# Mutating a nanobody against bis(5'-adenosyl)-triphosphatase

Target, bis(5'-adenosyl)-triphosphatase from Spiruromorpha: MYDFGEHSIASEFVFYRTAYSFCFVNRCPVLVGHVLVCPIRKVTRLTELSNLETSDLFITAKRIQAMLEAHYGTTSSTVCVQDGPESGQTVSHVHIHILPRRKGDFGGNADNVYHELAEHDKPGSEKKFRDKKEMQEEAEVYRSILAKANS

Starting nanobody, numbered sequentially along the chain: QVQLVESGGGLVQPGGSLRLSCAASGFTLRWYGMGWFRQDPGKEREFVAALSWDGDRTAYADSVKGRFTISRDNAKNTLYLQMNNPKPEDTAVYYCARLLNLQRPTLPEEYDYWGQGTQVTVSS

Predicted structure:
Amino acid sequence: MYDFGEHSIASEFVFYRTAYSFCFVNRCPVLVGHVLVCPIRKVTRLTELSNLETSDLFITAKRIQAMLEAHYGTTSSTVCVQDGPESGQTVSHVHIHILPRRKGDFGGNADNVYHELAEHDKPGSEKKFRDKKEMQEEAEVYRSILAKANS
Amino acid sequence: QVQLVESGGGLVQPGGSLRLSCAASGFTLRWYGMGWFRQDPGKEREFVAALSWDGDRTAYADSVKGRFTISRDNAKNTLYLQMNNPKPEDTAVYYCARLLNLQRPTLPEEYDYWGQGTQVTVSS
Repeated sequence: MYDFGEHSIASEFVFYRTAYSFCFVNRCPVLVGHVLVCPIRKVTRLTELSNLETSDLFITAKRIQAMLEAHYGTTSSTVCVQDGPESGQTVSHVHIHILPRRKGDFGGNADNVYHELAEHDKPGSEKKFRDKKEMQEEAEVYRSILAKANS
Repeated sequence: QVQLVESGGGLVQPGGSLRLSCAASGFTLRWYGMGWFRQDPGKEREFVAALSWDGDRTAYADSVKGRFTISRDNAKNTLYLQMNNPKPEDTAVYYCARLLNLQRPTLPEEYDYWGQGTQVTVSS
């Protein structure tokens, strides 16, 4: 179990961790392969991270981005942090969004990613959470790839 | 546990057809790219075909383009290789494999699990 704001993320949805960060699959992804990278310590703002935490977080995000692009056969990604409420942060815990991008995603309107991310964390919106079995299967894909890369 | 089991191999005459099947268990096929390789005795495994996780992209070795077709049935968790107009040089053991890196589908090291193989013999 890992804390993500006031939520608990079950271990079966976490596919990678370091001394300072953990990576998990999304209950409500805006695109196929939309994952989150998060410091283990519950920290609300990027500027509150230590230098070690910051370095680890972004190195981890880079590694996960590379893995996702290889797995999905894509060459572009959106990598972003909504830091603070005016930027759309609704879970009070630093998290990096990684989204593998494809030609024609969002109906060809690449900037719709900002709207979709803004809606992603909104409280009270009606959301259809995906099946836990699907989430577990996705996490296992990424574990298998990352385990092979370390061997 | 992950398993890949090939079937459908055998003797075929030149100009005929044969369909190989690869039954997958222990994982859900729809999340992965998949590929077919073949091997002659004493040689390295040779890339034949690959299929992306969403089915939108395929790759074929030049020697089989236009004759072989890779496909899958996600409901049956099964990968296929349709071999039309086989030639004697297509005689080999055929292996299916699970692909981890769609950027490099021709490289055997990018595949993490392999089947036991099925023999295809094309009569001369």

Nothing was measured in a lab; both the structures and the effect of each mutation came from computer prediction.

## Round 1: arginine 98 to tyrosine

Mutating the binder's arginine 98 to tyrosine was predicted to be deleterious relative to the starting design. That design remained the reference, meaning the best design so far and the basis for the next mutation. Arg98, in the CDR3 loop, only grazed the target's Ser144. The tyrosine variant could not be placed confidently on the target, and so faint an original contact did not explain the loss.

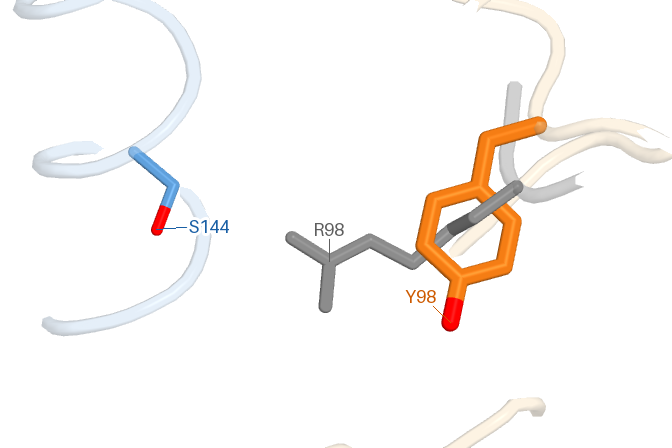
Arginine 98 to tyrosine near target Ser144, with the old side chain in gray, the new one in orange and the target in blue. The close-ups each come from a single predicted structure, whose polar contacts are dashed; the text goes by what most predictions agree on, which may be fewer bonds.

## Round 2: asparagine 101 to methionine

Changing asparagine 101 to methionine, also in CDR3, was predicted to impair binding and was dropped. Asn101 had rested against the target's Ala70, whereas the variant had no reliable bound structure. The longer side chain may have fitted poorly so close to the target helix.

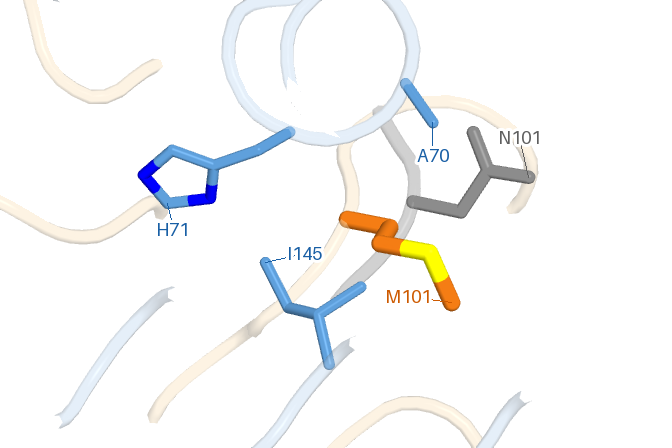
Asparagine 101 to methionine, with target Ala70, His71 and Ile145.

## Round 3: tyrosine 32 to glutamate and glutamate 110 to histidine

This double mutant scored far below the reference and was discarded. Tyr32 in CDR1 had packed against the target's Val141, while Glu110 in CDR3 only brushed the target's Lys148. The variant's position on the target was uncertain. Putting a charge beside a nonpolar valine was plausibly costly, but the two effects could not be separated.

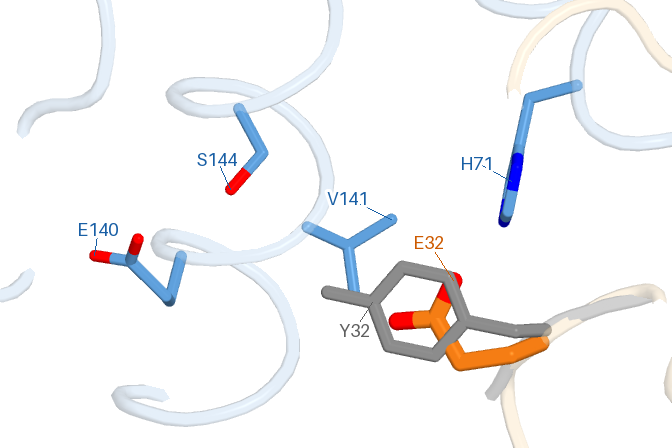
Tyrosine 32 to glutamate, overlaid on the reference pose, with target His71, Glu140, Val141 and Ser144.

## Round 4: tyrosine 32 to arginine

On its own, tyrosine 32 to arginine was predicted to be deleterious, so the tyrosine stayed. The mutation removed the ring that lay on the target's Val141, and no trustworthy complex emerged. Arginine is large, but its flexibility and charged tip probably made it a poor cover for a hydrophobic surface.

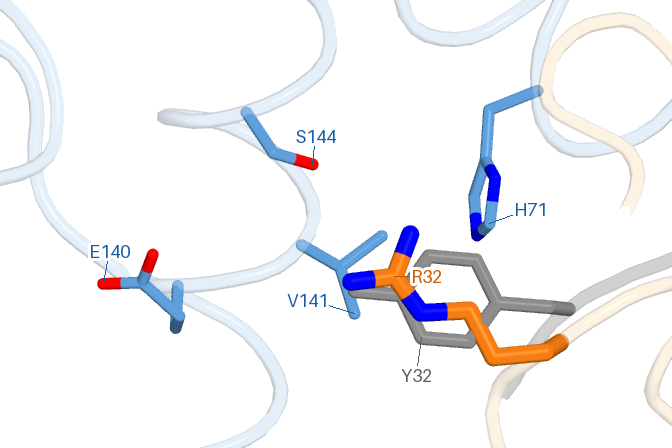
Tyrosine 32 to arginine, with target His71, Glu140, Val141 and Ser144.

## Round 5: aspartate 54 to glycine

Mutating aspartate 54 to glycine was predicted to impair binding severely and was rejected. This CDR2 residue had no consistent contact with the target, and the variant could not be positioned with confidence, so contacts offered no explanation. Glycine gives the backbone extra freedom and may have loosened the loop carrying Trp53, which lay against the target's Val32 and Tyr72.

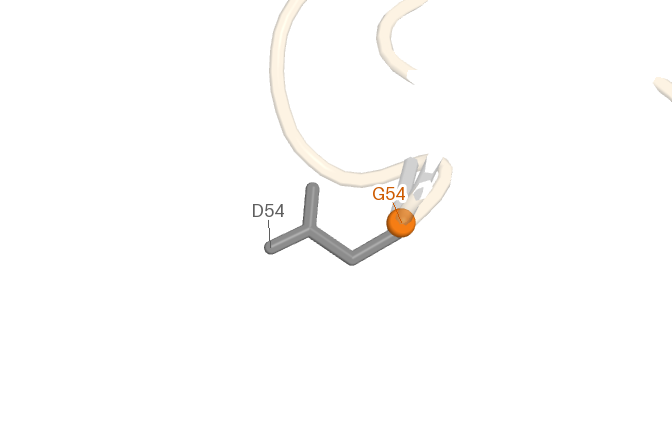
Aspartate 54 to glycine, overlaid on the reference pose, with no target residue near enough to draw.

## Round 6: threonine 28 to tyrosine

Threonine 28 to tyrosine was predicted to be beneficial, and the variant became the reference. In CDR1, Thr28 had formed a hydrogen bond to the target's Glu137; Tyr28 packed against that residue instead. The binder's Arg30 also gained a salt bridge to Glu137, while its Leu100 lost contact with the target's Ile145.

A glutamate offers a short carbon stem as well as a charged end. The gain may have come from using both, with a ring for packing and an arginine for the charge.

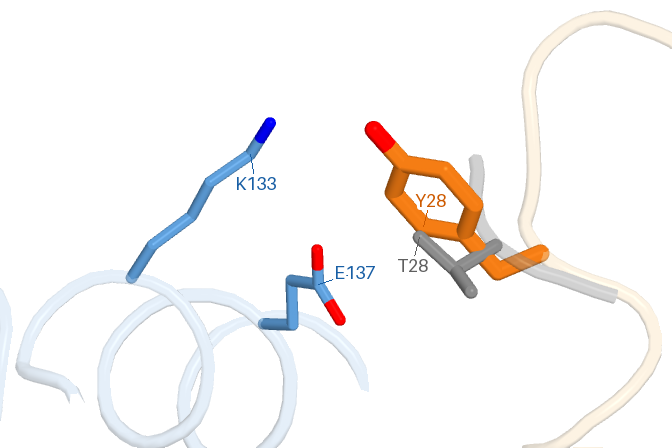
Threonine 28 to tyrosine, with target Lys133 and Glu137.

## Round 7: arginine 57 to tyrosine

Changing arginine 57 to tyrosine was predicted to be neutral and was not kept. Arg57 in CDR2 had hydrogen-bonded to the backbone of the target's Tyr72 and Gly73 and leaned on Gly73. Tyr57 made no lasting contact at all. Those bonds apparently added little, as can happen when polar groups are equally well satisfied by water.

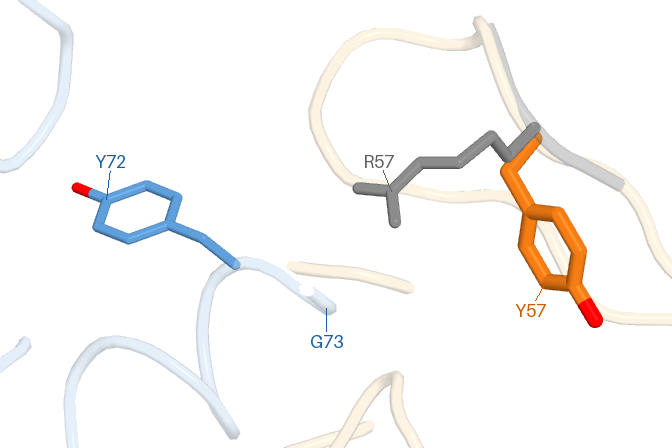
Arginine 57 to tyrosine, with target Tyr72 and Gly73.

## Round 8: tyrosine 32 to tryptophan

Tyrosine 32 to tryptophan was predicted to improve binding and joined Tyr28 in the reference. The binder's Tyr32 had by now been packing against the target's His71 and Val141. Trp32 kept both contacts and also reached the target's Ile145. The larger ring system seemed to cover more of this mostly nonpolar patch, a reading consistent with the poor showing of both variants that put a charge there.

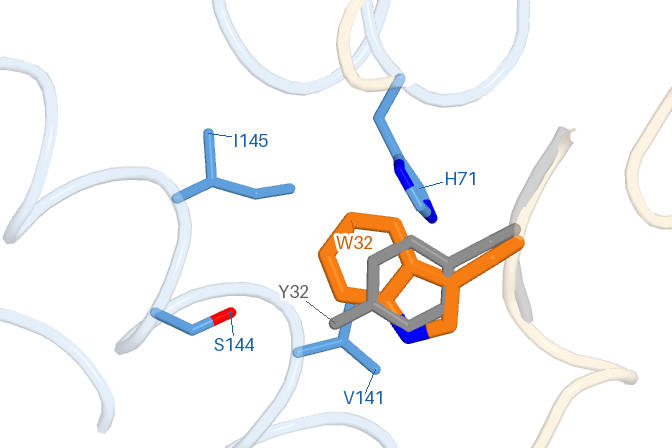
Tyrosine 32 to tryptophan, with target His71, Val141, Ser144 and Ile145.

## Round 9: aspartate 112 to tryptophan

With aspartate 112 mutated to tryptophan, the design scored about level with the reference, which stayed unchanged. Asp112 in CDR3 had lain against the target's Lys148 and formed a salt bridge with it. Trp112 gave up the bridge but spread over the target's Ser144, Ile145 and Lys148. Broader packing appeared to make up for the lost charge pair.

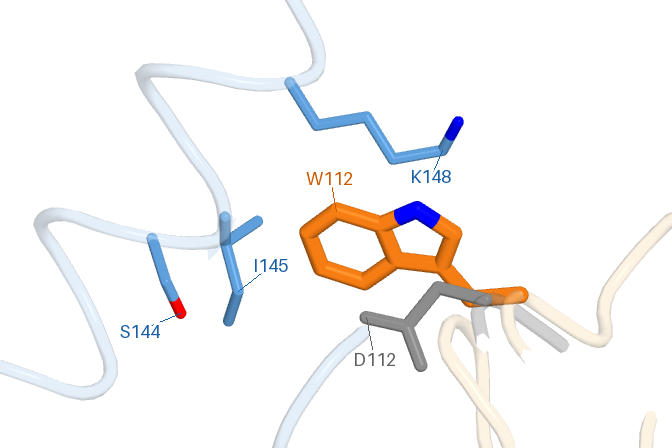
Aspartate 112 to tryptophan, with target Ser144, Ile145 and Lys148.

## Round 10: aspartate 112 to threonine

Aspartate 112 to threonine was predicted to be strongly deleterious and was set aside. The charge that paired with the target's Lys148 was gone, and the variant settled into no dependable pose. Unlike tryptophan, threonine presumably had too little surface to offer in exchange.

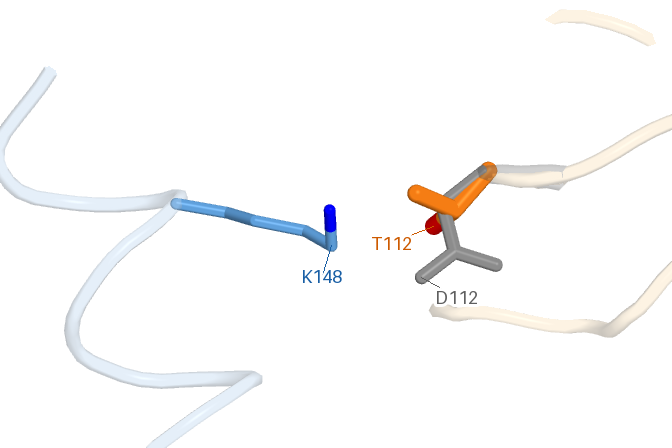
Aspartate 112 to threonine, overlaid on the reference pose, with target Lys148.

## Round 11: arginine 30 to serine and arginine 57 to phenylalanine

Together these mutations were predicted to impair binding greatly, and neither was retained. The binder's Arg30 had formed a salt bridge with the target's Glu137, and its Arg57 had bonded to the target backbone at Tyr72 and Gly73. The new complex was too uncertain to interpret. Because position 57 had tolerated an aromatic ring in round 7, losing Arg30 was the likelier cause, though neither mutation was tested alone.

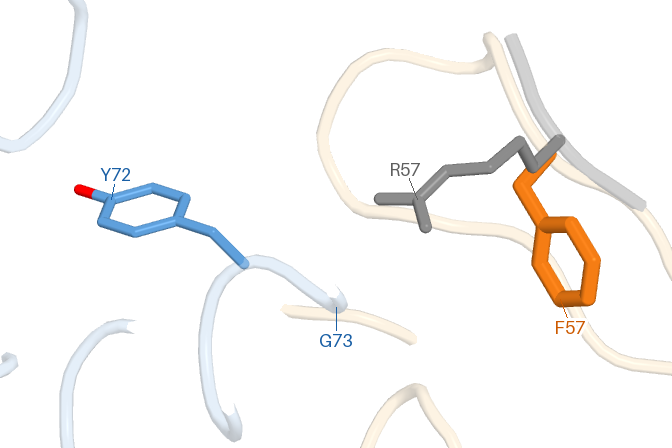
Arginine 57 to phenylalanine, overlaid on the reference pose, with target Tyr72 and Gly73.

## Round 12: aspartate 112 to alanine

The aspartate 112 to alanine variant scored far below the reference and was discarded. Alanine could not form the salt bridge to the target's Lys148, and no convincing binding arrangement was found. Taken with threonine and tryptophan, this suggested that the position needed either a complementary charge or a large packing surface.

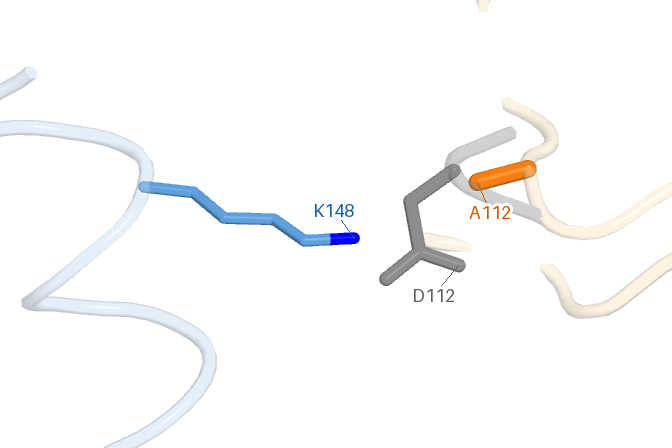
Aspartate 112 to alanine, with target Lys148.

## Round 13: leucine 102 to phenylalanine

Leucine 102 to phenylalanine, in CDR3, was predicted to be highly deleterious, so the leucine remained. Both residues made a backbone-to-backbone hydrogen bond with the target's Ala70, but only leucine packed against the target's Tyr72. Elsewhere, the binder's Gln103 came away from Ala70, and its Asp112 lost the salt bridge to the target's Lys148.

The rigid ring may have fitted badly and displaced other parts of the loop. Two hydrophobic side chains need not be interchangeable when their shapes differ.

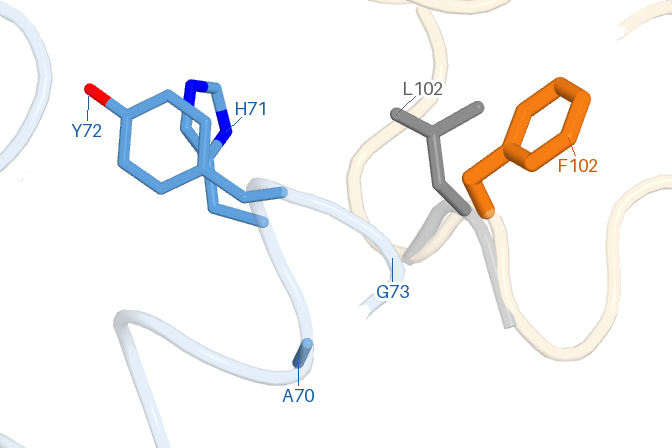
Leucine 102 to phenylalanine, with target Ala70, His71, Tyr72 and Gly73.

## Round 14: tryptophan 31 to glutamine and asparagine 101 to leucine

The pair scored far below the reference and was not carried forward. Trp31 in CDR1 had covered the target's Glu134, Glu137, Glu138 and Val141, with a hydrogen bond to Glu137 and a backbone hydrogen bond to His71. The binder's Asn101 had sat against the target's Ala70.

The variant could not be placed reliably. Removing so well-connected a ring was a plausible cause, but replacing Asn101 had also been unfavorable in round 2, so either mutation could have contributed.

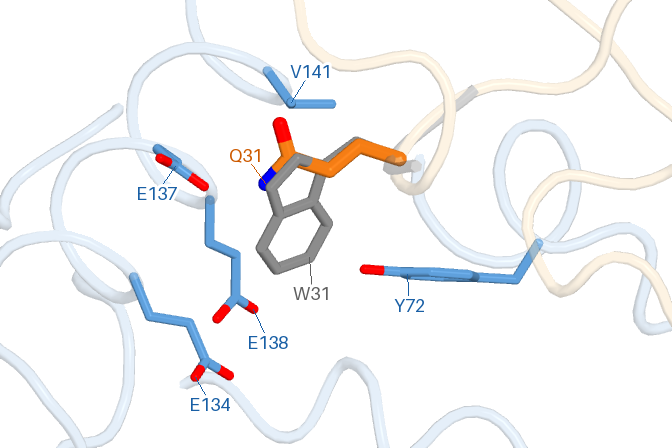
Tryptophan 31 to glutamine, overlaid on the reference pose, with target Tyr72, Glu134, Glu137, Glu138 and Val141.

## Round 15: tyrosine 28 to valine and glutamine 103 to glutamate

This combination was predicted to impair binding sharply, leaving the reference as it was. Val28 still touched the target's Glu137, as Tyr28 had. In CDR3, Gln103 had packed against the target's Ala70 and Gly73 and hydrogen-bonded to the backbone of Thr74; Glu103 kept only the Gly73 contact. The binder also shifted, its Arg57 losing the bond to the target's Tyr72 and its Leu100 leaving the target's Lys148.

Glutamate lacks glutamine's hydrogen-bond donor, which might explain the lost Thr74 bond. The overall decline could not be assigned to either mutation alone.

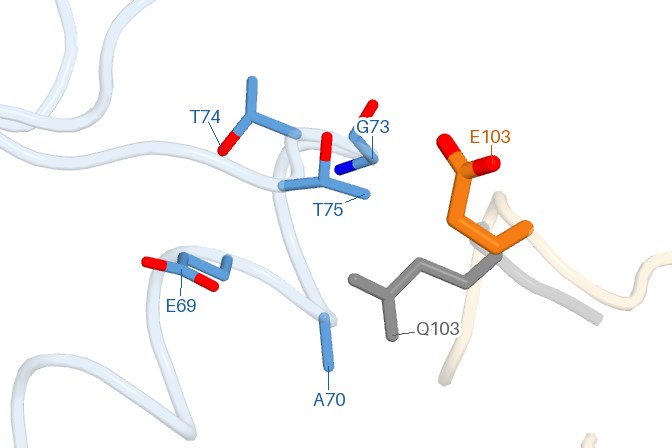
Glutamine 103 to glutamate, with target Glu69, Ala70, Gly73, Thr74 and Thr75.

## Round 16: arginine 30 to lysine

Arginine 30 to lysine was predicted to be neutral, and the reference kept its arginine. Lys30 preserved the salt bridge to the target's Glu137, although the binder's Arg57 no longer leaned on the target's Gly73. Positive charge seemed to matter more at position 30 than the exact group carrying it.

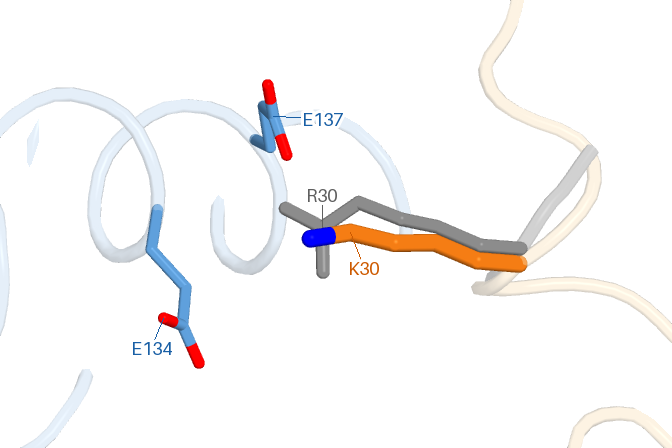
Arginine 30 to lysine, with target Glu134 and Glu137.

## Round 17: leucine 100 to tryptophan and aspartate 112 to tryptophan

These two CDR3 mutations scored above the reference together, and both were adopted. Leu100 had rested on the target's Lys148, whereas Trp100 packed against Ala70 and Ile145 and made a backbone hydrogen bond to His71. Trp112 traded the aspartate's salt bridge for packing across the target's Ile145 and Lys148. The binder's Gln103 gained a contact with the target's Glu69, and its Arg57 stopped packing against Gly73.

Trp112 alone had been neutral on the same reference in round 9, so the gain appeared to require Trp100, either by itself or in partnership with Trp112. Its broad ring may have helped by spanning nonpolar residues on two target helices.

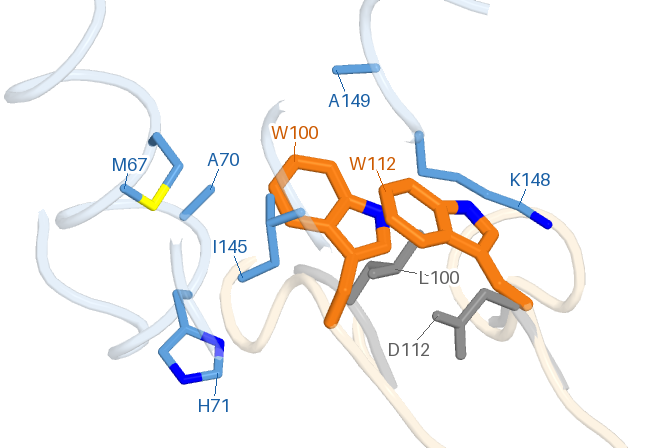
Leucine 100 to tryptophan and aspartate 112 to tryptophan, with target Met67, Ala70, His71, Ile145, Lys148 and Ala149.

## Round 18: tyrosine 28 to lysine and tryptophan 31 to tyrosine

This CDR1 pair was predicted to be neutral and was not adopted. Lys28 packed against the target's Glu137 as the tyrosine had, and added a salt bridge to it. Tyr31 retained the tryptophan's hydrogen bonds and its packing with the target's Glu137 and Val141, but no longer covered Glu134 or Glu138. The new charge pair may have offset the smaller ring, or each mutation may have mattered little.

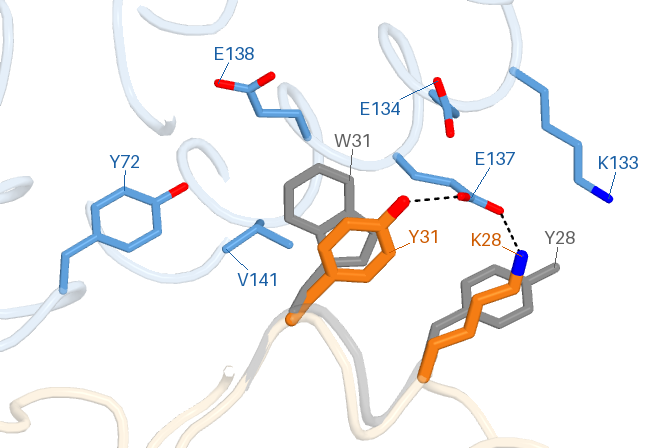
Tyrosine 28 to lysine and tryptophan 31 to tyrosine, with target Tyr72, Lys133, Glu134, Glu137, Glu138 and Val141.

## The final design

The best design was the reference set in round 17. It carried threonine 28 to tyrosine, tyrosine 32 to tryptophan, leucine 100 to tryptophan and aspartate 112 to tryptophan. It scored far above the starting nanobody, and its interface was predicted with confidence.

Final sequence: QVQLVESGGGLVQPGGSLRLSCAASGFYLRWWGMGWFRQDPGKEREFVAALSWDGDRTAYADSVKGRFTISRDNAKNTLYLQMNNPKPEDTAVYYCARLWNLQRPTLPEEYWYWGQGTQVTVSS

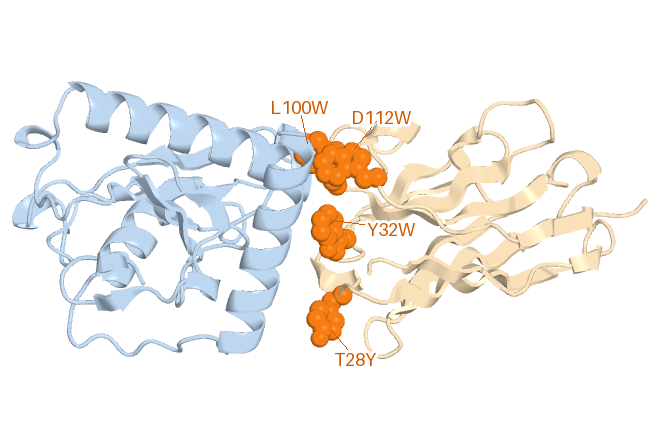
The whole final complex, with the target in pale blue, the binder in pale orange and the side chains that differ from the start as orange spheres.

## What this target wants from a binder

The predictions favored large aromatic side chains over the target's helical patch of Ala70, His71, Val141 and Ile145, supplied by the binder's Trp32 and Trp100. Beside the target's Lys148, binder position 112 accepted either aspartate for a salt bridge or tryptophan for packing.

Around the target's Glu137, they favored rings combined with positive charge: tyrosine at binder position 28, arginine or lysine at 30, and tryptophan at 31. Lys28 paired with Tyr31 did about as well.

Along the target's Glu69 to Thr74, the predictions preferred the binder's original Asn101, Leu102 and Gln103. In CDR2, Trp53 packed against the target's Val32 and Tyr72 but was never varied, and Arg57 looked replaceable. Asp54 appeared worth keeping, and in the final model it formed a salt bridge with the target's Arg102.

The single substitutions to avoid, by these predictions, were arginine at binder position 32, glycine at 54, tyrosine at 98, methionine at 101, phenylalanine at 102, and small uncharged residues at 112. Serine at 30, glutamine at 31 and glutamate at 32 or 103 were also suspect, though each was tested only alongside another mutation.